Substitutions in a minibinder against a bacterial N-acetyltransferase family protein

The target is a bacterial N-acetyltransferase family protein.

Target sequence: MPYNIRRAEDTDAPAVARVFNHFVRTGFAAFPSQEVDDSFLDRLRGIAGRFPMHVIESPEGTVVGFAVIRPHHYADTLSRTADATIFILPEHTRQGLGGRILKQLETDARAHAVDTLLGCASSRNEQSIAFQKAHGFVECGRFQRVGHKFNQDFDLVWLQKFL

Starting binder sequence: SDEEIEKKYEEELLKVAKRKGYELTEEQLELYRRFVREQVVPNGIYSINQVVYGFLFFIRQGGSSYEDLVYFMRYL

Folding the sequences together gives this model.
Amino acid sequence: MPYNIRRAEDTDAPAVARVFNHFVRTGFAAFPSQEVDDSFLDRLRGIAGRFPMHVIESPEGTVVGFAVIRPHHYADTLSRTADATIFILPEHTRQGLGGRILKQLETDARAHAVDTLLGCASSRNEQSIAFQKAHGFVECGRFQRVGHKFNQDFDLVWLQKFL
Amino acid sequence: SDEEIEKKYEEELLKVAKRKGYELTEEQLELYRRFVREQVVPNGIYSINQVVYGFLFFIRQGGSSYEDLVYFMRYL
């Protein structure tokens, strides 16, 4: 059975938190140092605003990833730009899922008058930066030494893709 | 039109809260109504999903003051 990308539902709240918390505990993909509870899905829906939110289901029916876009800024003069966030558990990343869910986010963006996506990654998250570049993002900015996690400093790397 | 926005935002909150099985207190409903009336109606910077889901998250984190709600929504 294939992986399925679908709209997030209220019952996904524990699974979305579980996926995010894996990245809170390990690596530099998630920035918070404290794990979230299952109200996190409501926070993400509020953050996404007018944009839909998606989850990735494994063939066994387990949620193994999620993605959201959010308005880059509340100002109407910046409303054509959105920030994209994708999390997929490491054991499920060899199936082309990142590209598939990114294409879904691009469809969502175009459907809501967005023509520019921004991605953000820790400088220590080389996989995310490489993934974004492979899918047409170009580095457009870097905030040096603004992050700190696991007793290590990191830069915030900003990348952009024109749709 | 102001009353229509207030009604739309309250109907959506109640619909989502019912779907999630949440019972809102009268104080929480008045907090929400005040936010919609004073922040949403005069300003075009909020979307309905931001307000509804942001509010539900805020109260589930123990939020209860209007001033904290306004700050939270501005920086959500």

All structures and binding effects described here are predicted by computation, and none has been measured in a laboratory.

The first design combines Ser47→Ile and Gln61→Phe. In the starting binder, loop residue Ser47 grazes target Gly49 and Arg50, while Gln61 on helix 3 hydrogen-bonds to target Ser39. The modelled interface deteriorates sharply, and the start remains the parent sequence, on which further substitutions are made. No reliable binding pose emerges. Phenylalanine cannot form glutamine's hydrogen bond, which may matter, but the two effects cannot be separated.

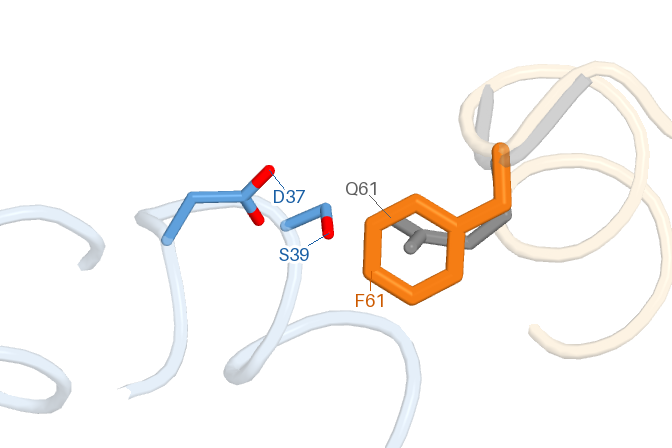
Gln61→Phe overlaid on the parent's pose near target Asp37 and Ser39, with the old side chain gray, the new one orange and target residues blue. Each close-up shows one of several predicted models, with close polar atoms joined by dashes; the description keeps to bonds found in a majority of the models.

Ile45→Tyr changes a binder loop residue that rests against target Tyr74. This design underperforms in silico and is set aside. Its placement on the target is uncertain; possibly the contact suits a compact aliphatic group better than a long ring with a polar tip.

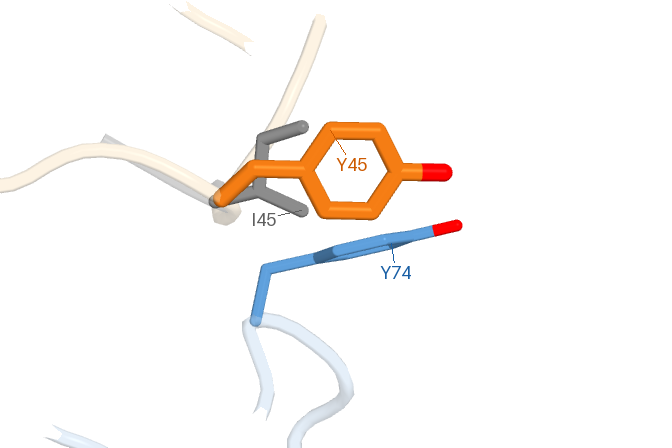
Ile45→Tyr beside target Tyr74.

On binder helix 3, Phe57→Tyr adds a hydroxyl to a ring lying against target Ser39 and Arg43. The modelled interface improves, and this becomes the parent sequence. Tyr57 keeps those contacts and also reaches target Asp42. A longer, more polar aromatic side chain probably better matches this hydrophilic stretch of target helix.

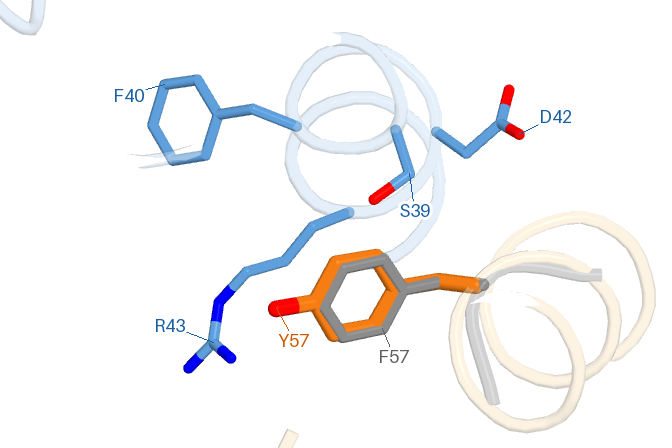
Phe57→Tyr with target Ser39, Phe40, Asp42 and Arg43.

The next design pairs Gln50→Leu with Leu76→Tyr. Gln50, on helix 3, only brushes target Gly46 and Gly49. The binder's C-terminal Leu76 sits against target Gly46 and Ile47, and its backbone hydrogen-bonds to target Arg70. The pair is expected to reduce affinity greatly and is dropped. Without a dependable model of the complex, the loss cannot be assigned to either the missing polar amide or the bulkier terminus.

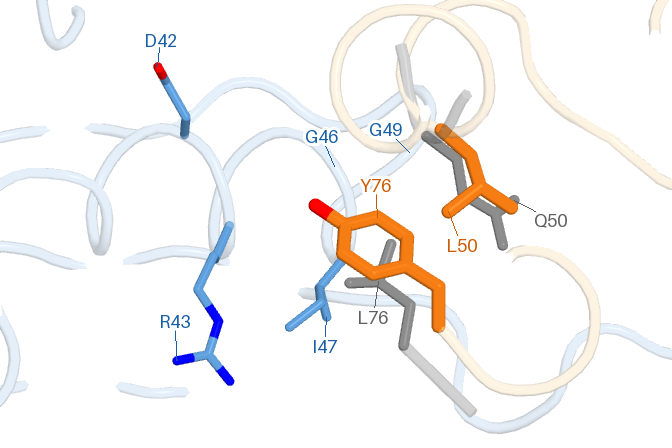
Gln50→Leu and Leu76→Tyr with target Asp42, Arg43, Gly46, Ile47 and Gly49.

Arg19→Tyr replaces a helix 1 residue that forms a salt bridge with target Asp10 but also lies near the like charge of target Arg45. The design underperforms badly in silico, so Arg19 stays. No convincing bound arrangement is found. The likely reading is that the salt bridge is worth more than any relief from repulsion.

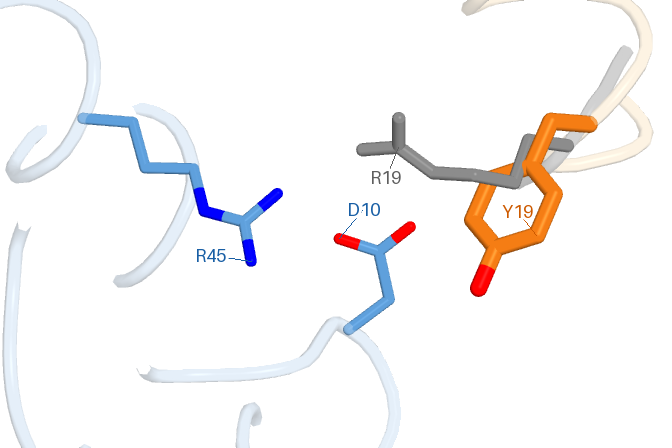
Arg19→Tyr near target Asp10 and Arg45.

Leu76→Phe puts an aromatic ring at the binder's terminus, where leucine contacts target Gly46 and Ile47 and bonds through its backbone to target Arg70. The modelled interface deteriorates severely, and leucine is retained. The binder cannot be placed with confidence. Both side chains are hydrophobic, so leucine's smaller, branched shape may be what matters.

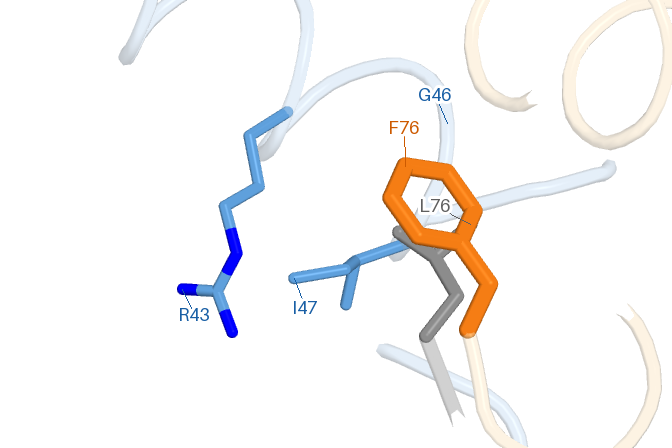
Leu76→Phe with target Arg43, Gly46 and Ile47.

Ser47→Asp introduces a negative charge in the binder loop, where serine makes only glancing contact with target Gly49 and Arg50. The substitution is expected to enhance affinity and joins the parent sequence. Asp47 now packs against both residues. Attraction to the arginine plausibly helps, although no salt bridge appears in the model.

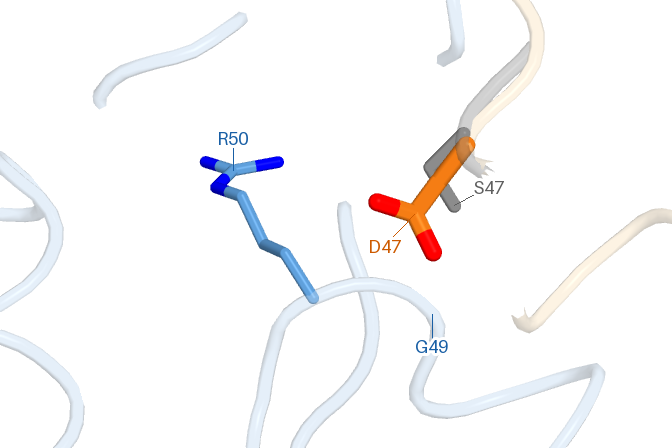
Ser47→Asp beside target Gly49 and Arg50.

Tyr57→Ile and Arg60→Gln are made together on helix 3. Tyr57 covers target Ser39, Asp42 and Arg43, and Arg60 also leans on that serine. In silico, the design underperforms by a wide margin, and neither change is kept. It yields no trustworthy pose. A short, β-branched isoleucine may fail to cover the surface that the ring spans, though the loss of arginine could also contribute.

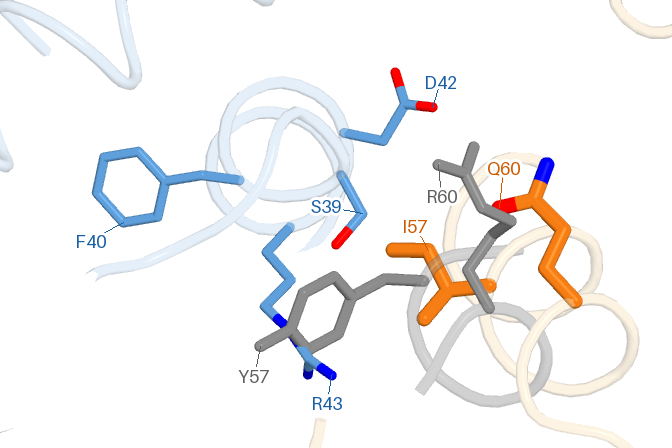
Tyr57→Ile and Arg60→Gln with target Ser39, Phe40, Asp42 and Arg43.

Tyr53→Met exchanges a helix 3 ring, packed against target Asp42 and Arg45, for a flexible chain. A large reduction in affinity is expected, and the parent sequence stands. The predicted complex is too uncertain to read. Tyrosine's flat, rigid face may give these charged side chains a support that methionine cannot.

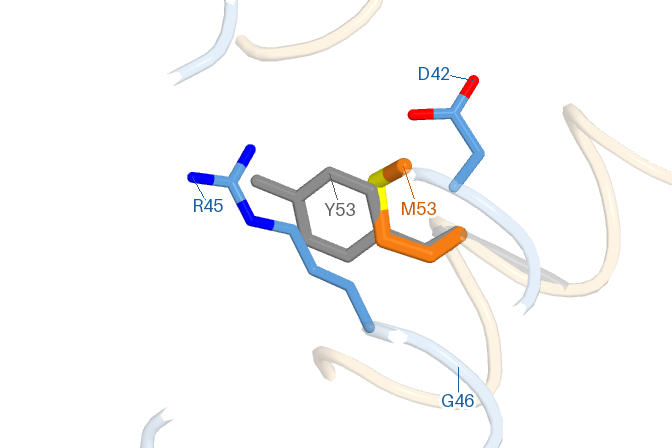
Tyr53→Met overlaid on the parent's pose, with target Asp42, Arg45 and Gly46.

Asn49→Thr alters a helix 3 residue that touches target Gly49 and hydrogen-bonds to its backbone. The modelled interface deteriorates, so asparagine stays. Thr49 still touches the glycine but lacks the hydrogen bond, and binder Lys20 no longer packs against target Asp10. Threonine's shorter reach probably leaves the target backbone without its partner.

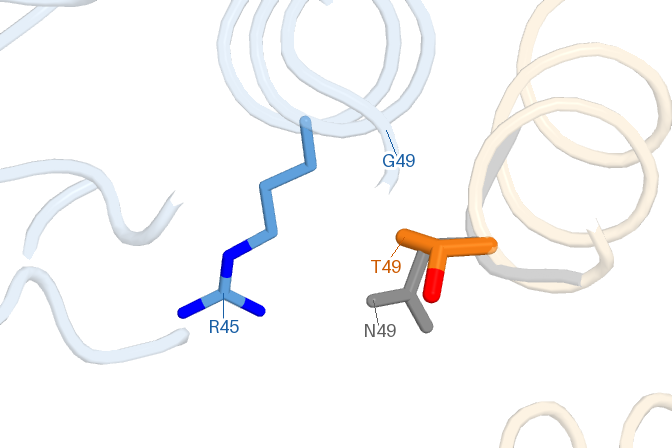
Asn49→Thr with target Arg45 and Gly49.

Another design combines Arg19→Ile, at the helix 1 salt bridge to target Asp10, with Ile45→Asp, at the loop contact with target Tyr74. It strongly underperforms the parent sequence in silico and is discarded. Both new residues only skim their partners. Binder Tyr53 gains a hydrogen bond to target Arg45, binder Arg74 meets target Tyr74, and binder Lys20 is no longer close to target Arg45. These shifts apparently cannot offset the lost salt bridge and hydrophobic packing, whose separate costs are unknown.

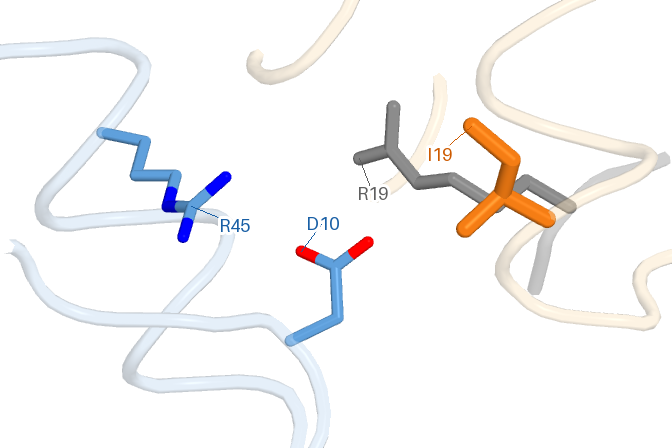
Arg19→Ile near target Asp10 and Arg45.

Leu76→Tyr is now made alone, replacing the terminal leucine that lies against target Gly46 and Ile47 with a backbone bond to target Arg70. It is expected to reduce affinity and is not carried forward. Tyr76 preserves those interactions, adds packing with target Arg43 and hydrogen-bonds to the backbone of target Gly46, so the contacts do not explain the result. The steeper loss alongside Gln50→Leu hints that this other substitution carries its own cost, though the parent sequences differ.

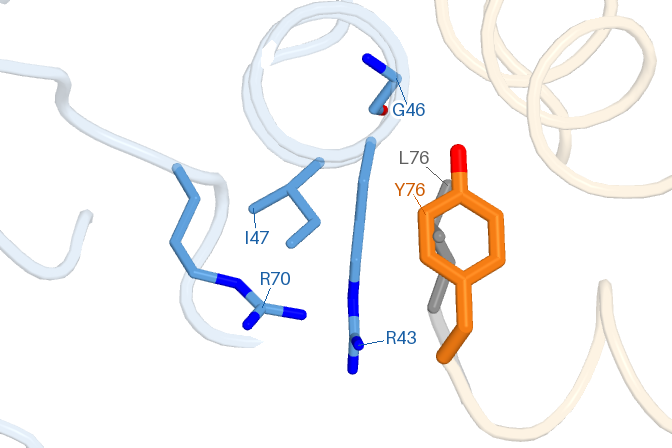
Leu76→Tyr with target Arg43, Gly46, Ile47 and Arg70.

Gln39→Glu on helix 2 comes with Phe72→Lys on helix 4. Gln39 has no persistent contact with the target, and Phe72 just grazes target Arg43. The design outperforms in silico, and both substitutions enter the parent sequence. Neither new residue steadily touches the target. However, binder Arg60 gains a salt bridge to target Asp42, and the backbone bond of binder Leu76 moves from target Arg70 to Arg43. The benefit seems indirect, perhaps a small change in how the binder sits, and cannot be credited to either substitution alone.

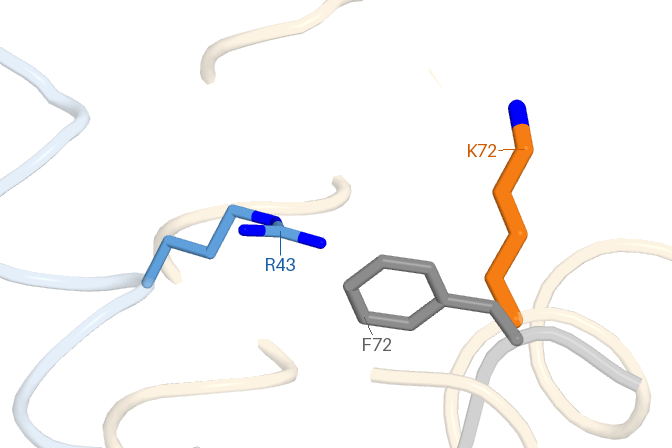
Phe72→Lys near target Arg43.

Tyr57→Trp enlarges the helix 3 ring that spans target Ser39, Asp42 and Arg43. The modelled interface improves, and the parent sequence takes on Trp57. Tryptophan contacts the same residues, while the salt bridge between binder Arg60 and target Asp42 disappears. The broader indole probably covers this patch more fully, consistent with the progression from phenylalanine through tyrosine.

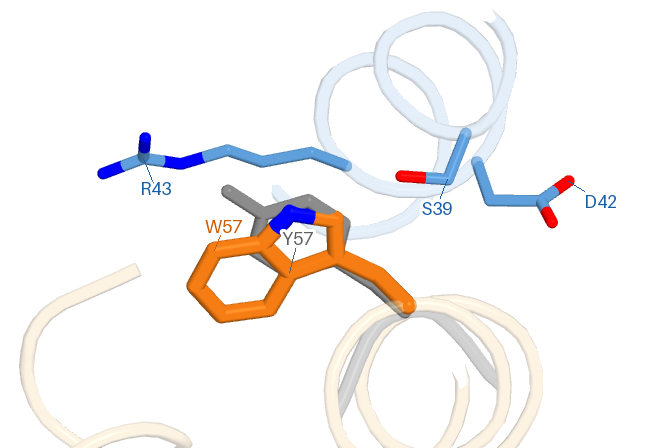
Tyr57→Trp with target Ser39, Asp42 and Arg43.

Gln50→Lys and Tyr53→Glu place opposite charges on helix 3, where Gln50 lightly touches target Gly46 and Gly49 and Tyr53 rests on target Asp42 and Arg45. Affinity is expected to fall steeply, and both are dropped. The prediction settles on no reliable pose. Losing the ring is a plausible cause, as with methionine, but the lysine's share is unresolved.

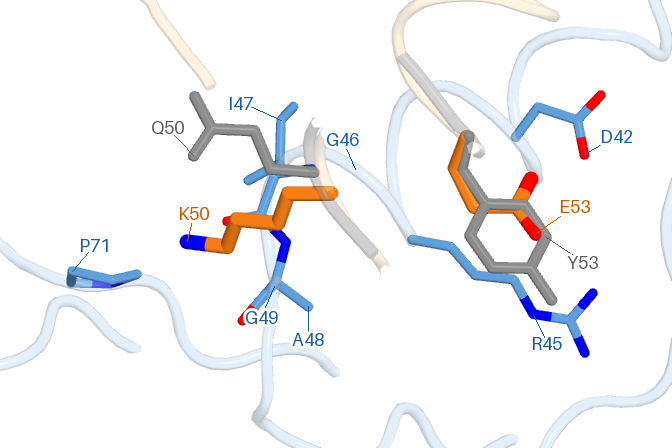
Gln50→Lys and Tyr53→Glu overlaid on the parent's pose, with target residues including Asp42, Arg45, Gly46 and Gly49.

Tyr53→Arg puts a positive charge in place of the same ring over target Asp42 and Arg45. The design underperforms heavily in silico, leaving Tyr53 in place. Arg53 keeps the packing and forms salt bridges with target Asp10 and Asp42, but lies near the like charge of target Arg45. Binder Asn49 gains a bond to that arginine's backbone, binder Arg19 and Lys20 are no longer near its charge, and binder Tyr22 loses a hydrogen bond to target Asp42. The added charge may disturb an existing polar network, and the new salt bridges apparently do not replace the ring.

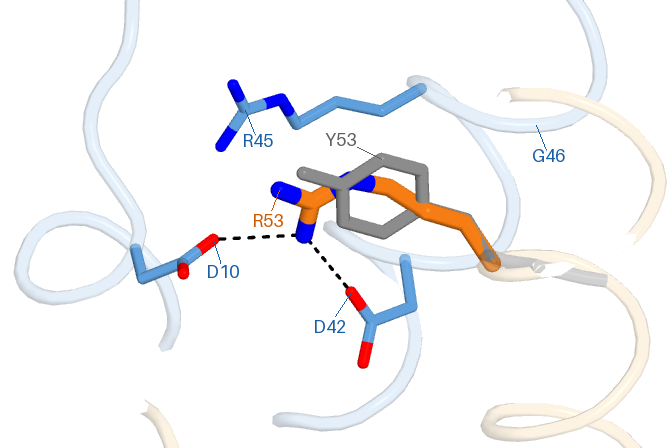
Tyr53→Arg with target Asp10, Asp42, Arg45 and Gly46.

Arg60→Ala trims a helix 3 side chain that lies against target Ser39. Predicted affinity is essentially unchanged, and the parent sequence is kept. Ala60 scarcely reaches the serine, suggesting that this contact contributes little here. That points tentatively to Tyr57→Ile as the costlier half of its earlier pairing with Arg60→Gln.

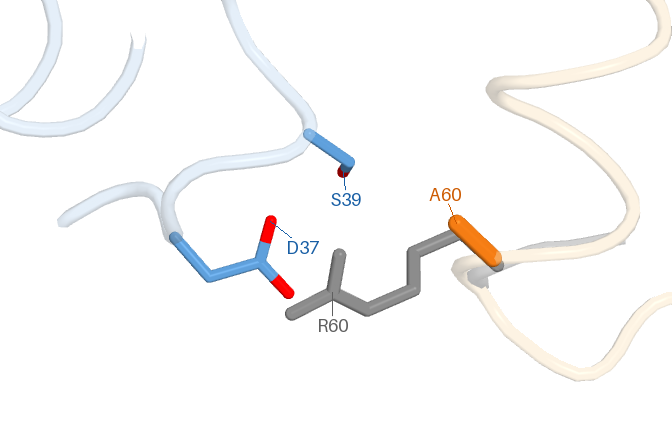
Arg60→Ala near target Asp37 and Ser39.

The best design overall carries Gln39→Glu, Ser47→Asp, Phe57→Trp and Phe72→Lys. It far outperforms the starting binder in silico, and its interface is predicted with confidence.

Final binder sequence: SDEEIEKKYEEELLKVAKRKGYELTEEQLELYRRFVREEVVPNGIYDINQVVYGFLWFIRQGGSSYEDLVYKMRYL

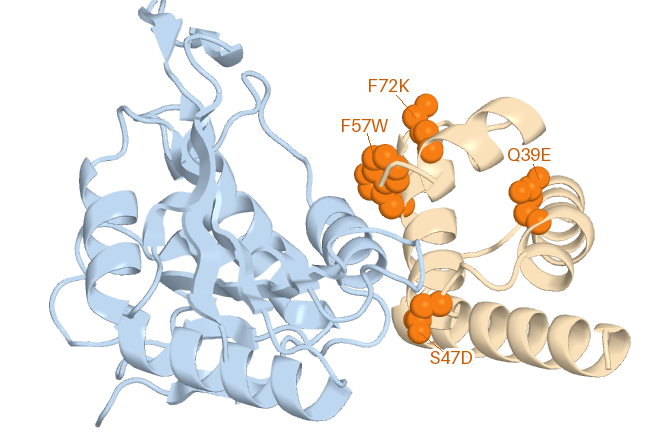
The final complex, with the target pale blue, the binder pale orange and the side chains that differ from the start as orange spheres.

The predictions favor a binder that lays aromatic side chains from helix 3 across the target's helical surface at Ser39, Asp42, Arg43 and Arg45. Binder position 57 does best with a broad ring, tryptophan ahead of tyrosine and tyrosine ahead of phenylalanine. Position 53 favors tyrosine over methionine or arginine, even when arginine adds salt bridges.

Around these rings, the favored design has matched polar partners. Binder Arg19 and Lys20 offer positive charge to target Asp10, and Lys20 and Tyr22 engage target Asp42. Binder Asn49 bonds to the backbone of target Gly49, and an acidic residue at binder position 47 sits against target Arg50. Binder Gln61 retains its bond to target Ser39, although, like Lys20 and Tyr22, it is not tested on its own. Aliphatic side chains are preferred at binder Ile45, against target Tyr74, and at binder Leu76, against target Gly46. Binder position 60 tolerates alanine, while Glu39 and Lys72 are favored as a pair without steady target contact.

The predictions argue against removing the rings at binder positions 53 and 57, neutralizing Arg19, shortening Asn49, or placing aromatic residues at positions 45 and 76. Changes to binder Gln50 appear only in losing pairs, so glutamine is the cautious choice there. On this surface, additional contacts alone do not ensure higher predicted affinity.